# Editing a nanobody against a GntR family transcriptional regulator

The starting design is a nanobody that lays its CDR3 loop against a helix and neighbouring loops of the target, a GntR family transcriptional regulator from a Bacillota bacterium. All structures and outcomes here are computed, and none has been tested experimentally.

Target: MDIVLSSKSPLPIYKQIEECIKSDILSRKLKGDEPLPSIRQLASSLKISVITIKNAYEELEKDGFIYSCPGKGFYVCFFTEAQLRLYKKAIVKQTIENQMSYLRPMGISEEEIKDVFKNVK

Starting nanobody: EVQLVESGGGLVQPGGSLRLSCAASGRTSSIYGMAWFRQAPGQEREFVAGIVVSNGETLYADSVRGRFTNSRDNSKNTLYLQMNSLRAEDTAVYYCAAQTNSDLALLVLPRSLDYWGQGTLVTVSS

Structure prediction before any mutation:
Amino acid sequence: MDIVLSSKSPLPIYKQIEECIKSDILSRKLKGDEPLPSIRQLASSLKISVITIKNAYEELEKDGFIYSCPGKGFYVCFFTEAQLRLYKKAIVKQTIENQMSYLRPMGISEEEIKDVFKNVK
Amino acid sequence: EVQLVESGGGLVQPGGSLRLSCAASGRTSSIYGMAWFRQAPGQEREFVAGIVVSNGETLYADSVRGRFTNSRDNSKNTLYLQMNSLRAEDTAVYYCAAQTNSDLALLVLPRSLDYWGQGTLVTVSS
Repeated sequence: MDIVLSSKSPLPIYKQIEECIKSDILSRKLKGDEPLPSIRQLASSLKISVITIKNAYEELEKDGFIYSCPGKGFYVCFFTEAQLRLYKKAIVKQTIENQMSYLRPMGISEEEIKDVFKNVK
Repeated sequence: EVQLVESGGGLVQPGGSLRLSCAASGRTSSIYGMAWFRQAPGQEREFVAGIVVSNGETLYADSVRGRFTNSRDNSKNTLYLQMNSLRAEDTAVYYCAAQTNSDLALLVLPRSLDYWGQGTLVTVSS
């Protein structure tokens, strides 16, 4: 598991960590029941505070991406291919709706938006 | 606390229709989204359909898209699942679930749902 943090990102560091781990789970780079590094190990490795890693892990656990075992640490939750496909589909729908909510007040027509999408690679 | 009670399950022939209801009570103002899941014998719970309470935005599993319609009556705090063109593989216990997180994508993940009903059985058999 490699986490890449960017000082150029508008996201807080803990959110960048959360997104990196989530991305690795969605791409199957991290598999179900795979152990994550301990909070201390990851904090040391990235040279950031333990609190920052703790916040990232707690958010991932709350959202159902990882689970804790008392005395053993944190592990990746298991997901079927169908569950991951549905989650990715929901993310696409949510992201597009957020952009549409931004664009509608600007008076940009649905035809203009569809035309742009035809040319997106 | 939120309580969810499903109803409307039963026996139906292939090609038939059923309408499931899920009545929500308690602290329903905290609900962001509601979803239907189903579980066939020997299988994991699988997502069927979800809806965002505030704007009615919906999401469907591929296996039911075009056949099932998820809707909500805000005045009664009741979620409905209209199931048409039923098939034998739709046989399952159907569960209503509710979420207080503000994230549509999390509705499809069972571990992110805060409240669950006890289920209603749907049997599709000739």

Numbering runs sequentially along each chain, not by an antibody scheme. In CDR3, Ala105, Leu106, Val108 and Leu109 cover a largely hydrophobic target surface around Phe65, Phe79, Leu86 and Tyr87, while Asp103 hydrogen-bonds to target Gln94. CDR2 meets target Ala90 and Lys93, and framework Asp62 forms a salt bridge with target Lys89. Every edit below is in the nanobody.

## Step 1: D103M and L106F

D103M with L106F is predicted to bind more weakly than the start. Met103 cannot keep the aspartate's hydrogen bond to target Gln94, and Phe106 trades target Phe65 for Tyr87. The framework salt bridge also goes, and new bonds to Gln94 from other binder residues apparently fail to compensate.

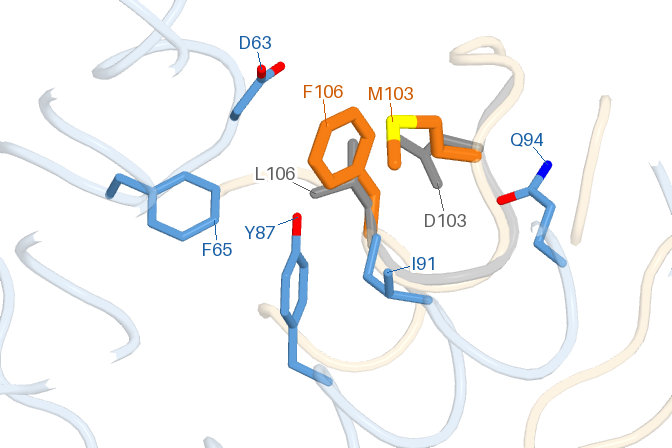
L106F and D103M near target Asp63, Phe65, Tyr87 and Gln94, with old side chains gray, new ones orange and target residues blue. In every panel, a dashed line is a polar contact in that particular model; the text follows the consensus of the predictions, so the two can differ.

## Step 2: D103L, A105Y and L109V

Together, D103L, A105Y and L109V are expected to hurt badly. The model cannot place this variant reliably, so the cause is uncertain. Leucine removes a polar group, tyrosine adds bulk beside target Ala90, and valine may fall short of target Phe65 and Phe79.

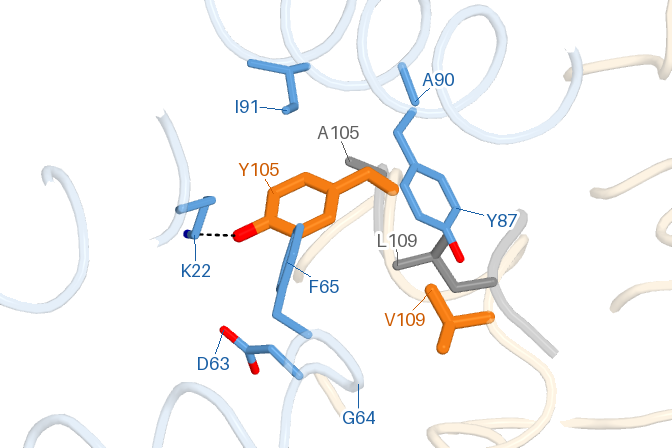
A105Y and L109V with target Phe65, Tyr87, Ala90 and Ile91.

## Step 3: T100D and A105G

T100D plus A105G leaves predicted binding about unchanged, so the start remains the current lead. Neither residue at 100 makes lasting contact, and Gly105 gives up most of alanine's packing. Target Gln94 loses its bond to binder Asp103 but gains bonds to Tyr32 and the Leu104 backbone, perhaps an even trade.

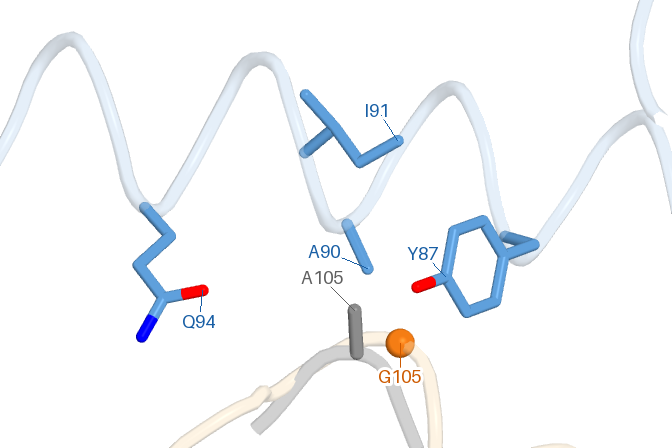
A105G beside target Tyr87, Ala90, Ile91 and Gln94.

## Step 4: L59N, A105P and L109V

With L59N, A105P and L109V, the design is far less likely to bind, by the model. No dependable pose emerges. Asparagine puts a polar group where leucine covered target Ala90, proline restricts the loop's backbone, and valine again shortens position 109. Any of these could be responsible.

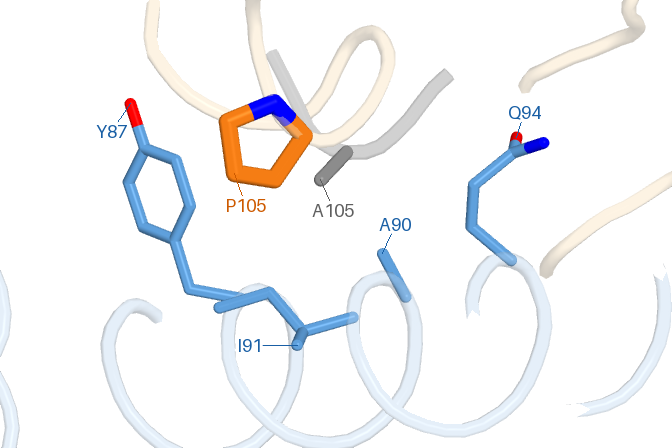
A105P beside target Tyr87, Ala90, Ile91 and Gln94.

## Step 5: E57Q and A105G

E57Q with A105G is predicted to boost binding, and becomes the current lead. Gln57 rests on target Lys93 as glutamate did, while Gly105 only grazes the helix. Binder Asp103 leaves target Gln94 for a salt bridge with Lys22, and binder Tyr32 and the Ser102 backbone now bond to Gln94. Glycine may let the loop resettle, but it brought no net gain alongside T100D, so it cannot take sole credit.

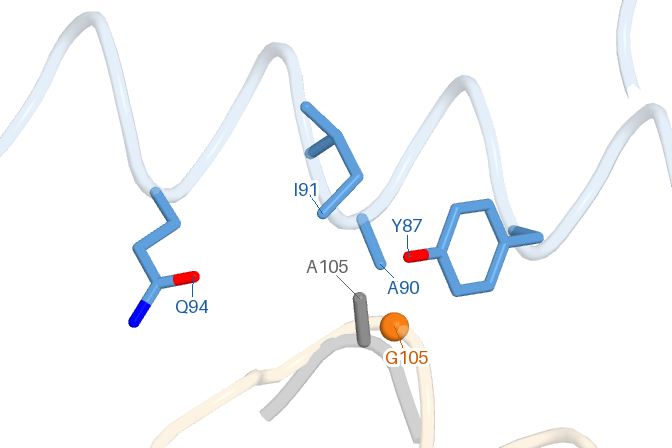
A105G with target Tyr87, Ala90, Ile91 and Gln94.

## Step 6: D103S and G105S

The predicted effect of D103S and G105S is negative. Ser105 touches target Tyr87, but the short Ser103 loses aspartate's links to target Lys22 and Tyr87. Binder Ser102, Arg111 and Ser112 also lose hydrogen bonds, suggesting a disturbance along the loop.

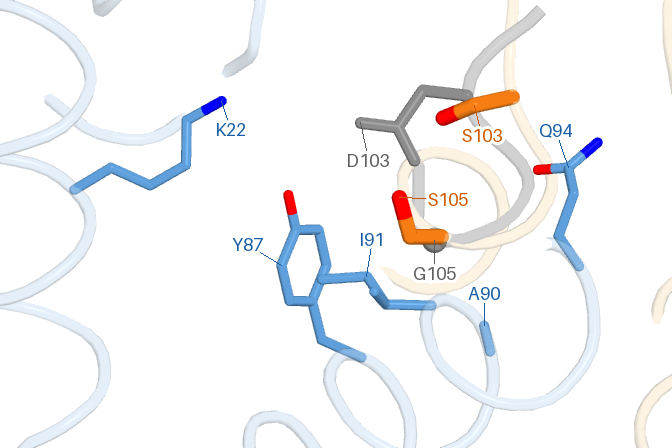
G105S and D103S near target Lys22, Tyr87 and Gln94.

## Step 7: D103V, L104V and S112T

D103V, L104V and S112T are predicted to diminish binding. Val103 lies against target Asp63, with no polar group for Lys22 or Tyr87. Val104 loses leucine's packing on target Ala90 and its backbone bond to Gln94, and Thr112 drops serine's bond to the target Asp63 backbone.

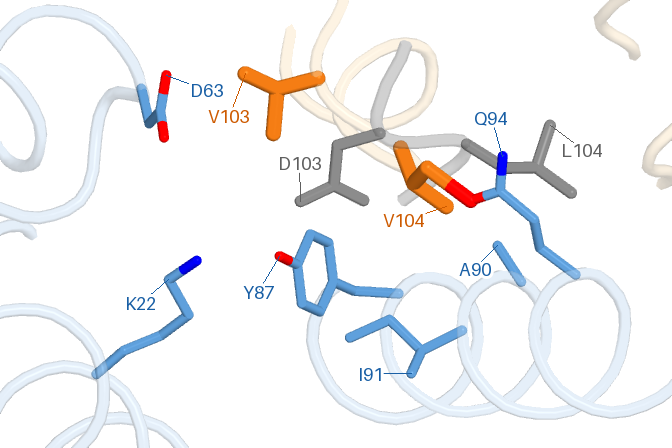
L104V and D103V near target Lys22, Asp63, Tyr87, Ala90 and Gln94.

## Step 8: L104T and L106V

For L104T and L106V, the predicted effect is strongly negative. The pose shifts: Thr104 leaves target Ala90 and Gln94, while Val106 moves from target Asp63 and Phe65 to Tyr87 and Ala90. The longer leucines may hold the loop in register, and a new salt bridge from binder Asp103 to target Lys15 does not rescue it.

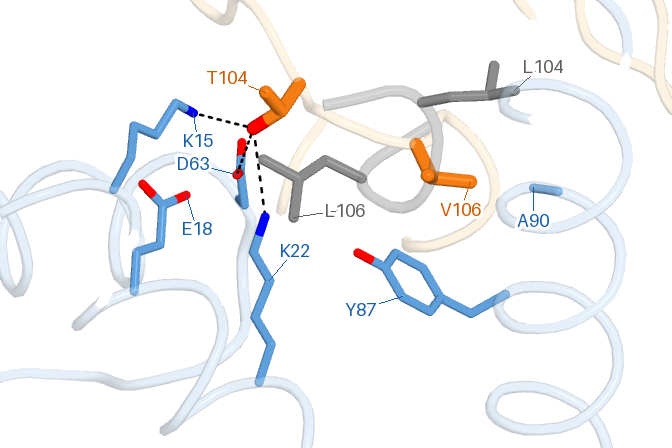
L104T and L106V near target Lys22, Asp63, Tyr87 and Ala90, with the old binder laid onto the new pose.

## Step 9: T58D, L109W and R111W

The variant with T58D, L109W and R111W is predicted to bind much more weakly. Its placement is unreliable. In the current lead, Leu109 sits among target aromatics and Arg111 bonds to the backbone of target Gly64 and Phe78. Two tryptophans could crowd that area, though a role for Asp58 cannot be excluded.

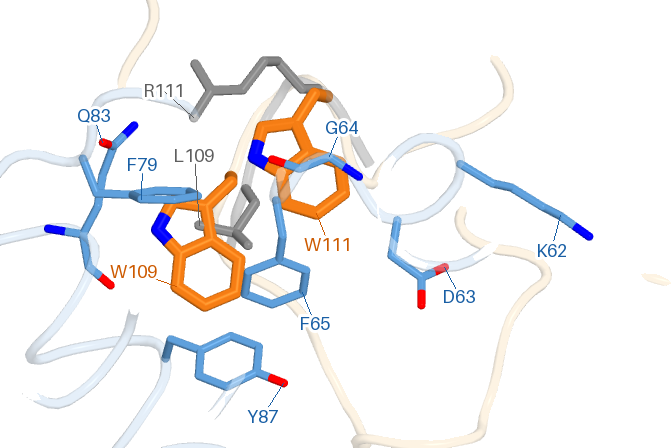
L109W and R111W, laid onto the earlier design's pose, near target Gly64, Phe65, Phe79 and Tyr87.

## Step 10: T58Y and G105R

T58Y and G105R are expected neither to help nor to hurt, and are not kept. Tyr58 preserves the bond to target Lys93, which needs only its backbone. Arg105 lies along target Tyr87, Ala90 and Ile91 and bonds to Gln94, so a long side chain can fit. Its positive charge near target Lys22 may offset those gains.

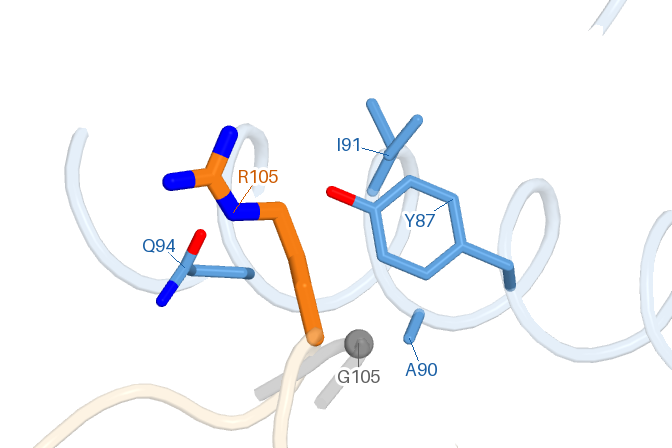
G105R against target Tyr87, Ala90, Ile91 and Gln94.

## Step 11: S102V and G105D

S102V with G105D makes binding far less likely, by the model. No convincing complex forms. Aspartate may be poorly suited to the nonpolar surface by target Ala90 and Ile91, or valine may distort the backbone that bonded to target Gln94.

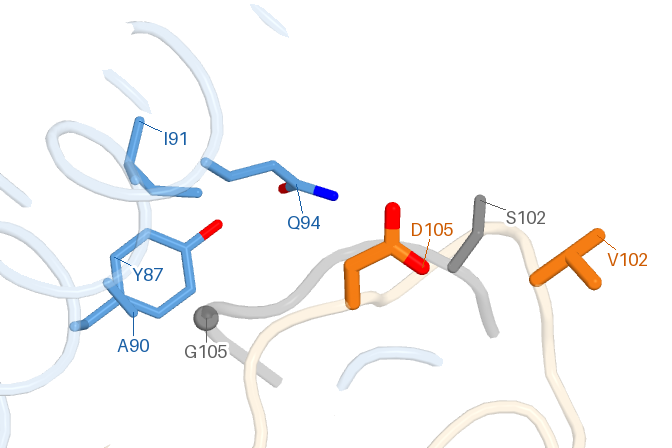
G105D and S102V, laid onto the earlier design's pose, near target Tyr87, Ala90, Ile91 and Gln94.

## Step 12: L59F, L104I and S112K

L59F, L104I and S112K are predicted to diminish binding sharply. Phe59 and Ile104 both still pack on the target helix, but position 104 loses its backbone bond to Gln94. Lys112 gives up the bond to target Asp63 and brushes the like-charged Lys62. These changes only partly explain so large a drop.

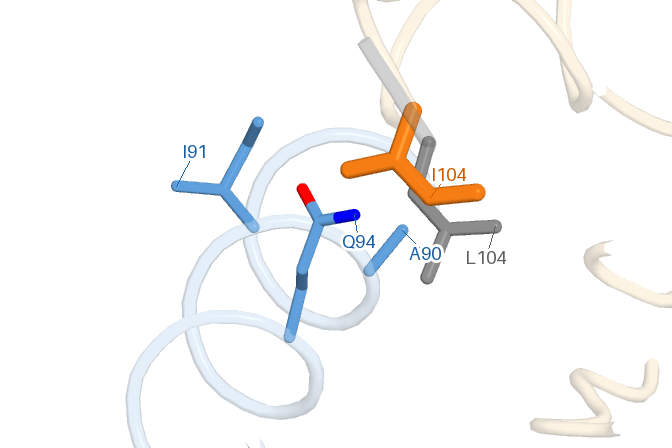
L104I against target Ala90, Ile91 and Gln94.

## Step 13: Q57N, D103N and D114Q

Q57N, D103N and D114Q are expected to help, and all three carry into the current lead. Asn57 exchanges packing on target Lys93 for a hydrogen bond to Glu97. Asn103 keeps the bond to target Tyr87 without the Lys22 salt bridge, so that charge pair looks dispensable. Position 114 stays off the interface. Binder Arg65 also no longer sits close to target Lys89, which may ease repulsion.

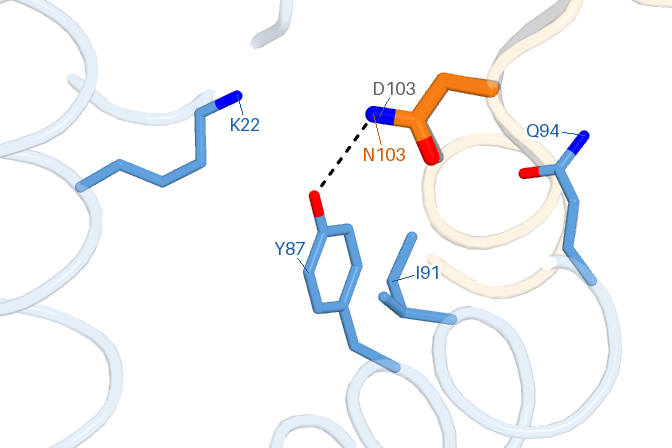
D103N near target Lys22, Tyr87, Ile91 and Gln94.

## Step 14: L109W and S112A

With L109W and S112A, the nanobody is predicted to bind more weakly. Trp109 still meets the target aromatics but loses Gln83, and binder Leu106 slips off target Phe65, possibly through crowding. Ala112 lacks the hydroxyl that serine can offer the target Asp63 backbone.

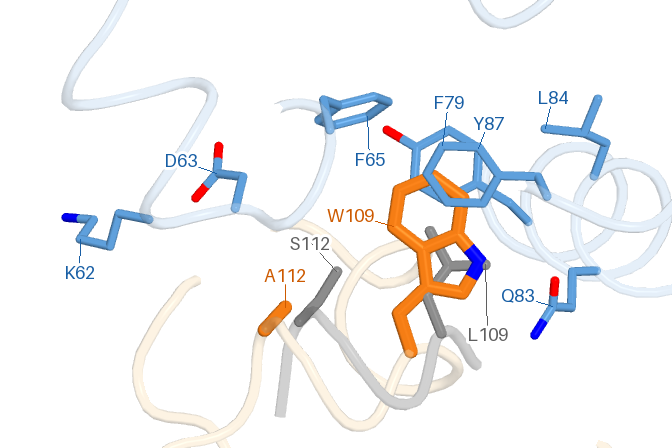
L109W and S112A near target Asp63, Phe65, Phe79, Gln83 and Tyr87.

## Step 15: Y32K, N103T and L104V

Y32K, N103T and L104V are expected to hurt considerably. Target Gln94 loses its bonds to binder position 32 and to the backbone at 102 and 104, although Val104 still packs there. Thr103 also forfeits the bond to target Tyr87. This unravelling of the polar network plausibly explains the drop.

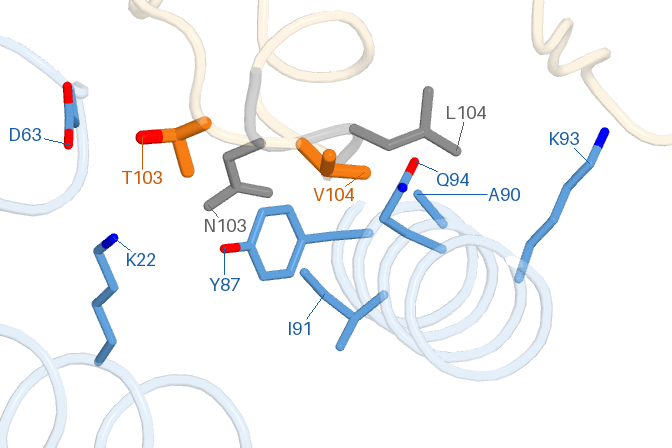
L104V and N103T near target Lys22, Tyr87, Ala90 and Gln94.

## The final design

The best design comes from step 13 and differs from the start by E57N, D103N, A105G and D114Q. It is predicted to bind much more tightly than the start, with moderate confidence in the modelled interface.

Final nanobody: EVQLVESGGGLVQPGGSLRLSCAASGRTSSIYGMAWFRQAPGQEREFVAGIVVSNGNTLYADSVRGRFTNSRDNSKNTLYLQMNSLRAEDTAVYYCAAQTNSNLGLLVLPRSLQYWGQGTLVTVSS

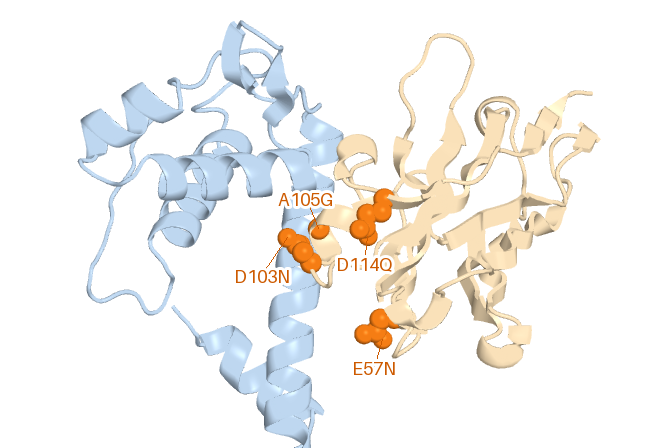
The final complex, with the target pale blue, the binder pale orange and side chains that differ from the start as orange spheres.

## What this target wants from a binder

The predictions favor medium-sized aliphatic side chains on the hydrophobic patch: binder Leu106 on target Phe65, Val108 on Leu86 and Tyr87, and Leu109 among Phe65, Phe79 and Tyr87. Binder Leu59 and Leu104 cover target Ala90.

Around that patch, they favor hydrogen bonds. Binder Tyr32 and the backbone at 102 and 104 hold target Gln94, Asn or Asp at 103 meets Tyr87, Asn57 reaches Glu97, and Ser112 meets the Asp63 backbone. Glycine at 105 appears in both improvements, though arginine is accommodated.

The predictions argue against β-branched residues at 104, which consistently lose the backbone bond to target Gln94. They also disfavor nonpolar or short hydroxyl side chains at 103, valine or tryptophan at 109, and replacing Leu106 or Ser112. Since every step combines edits, these preferences remain inferences.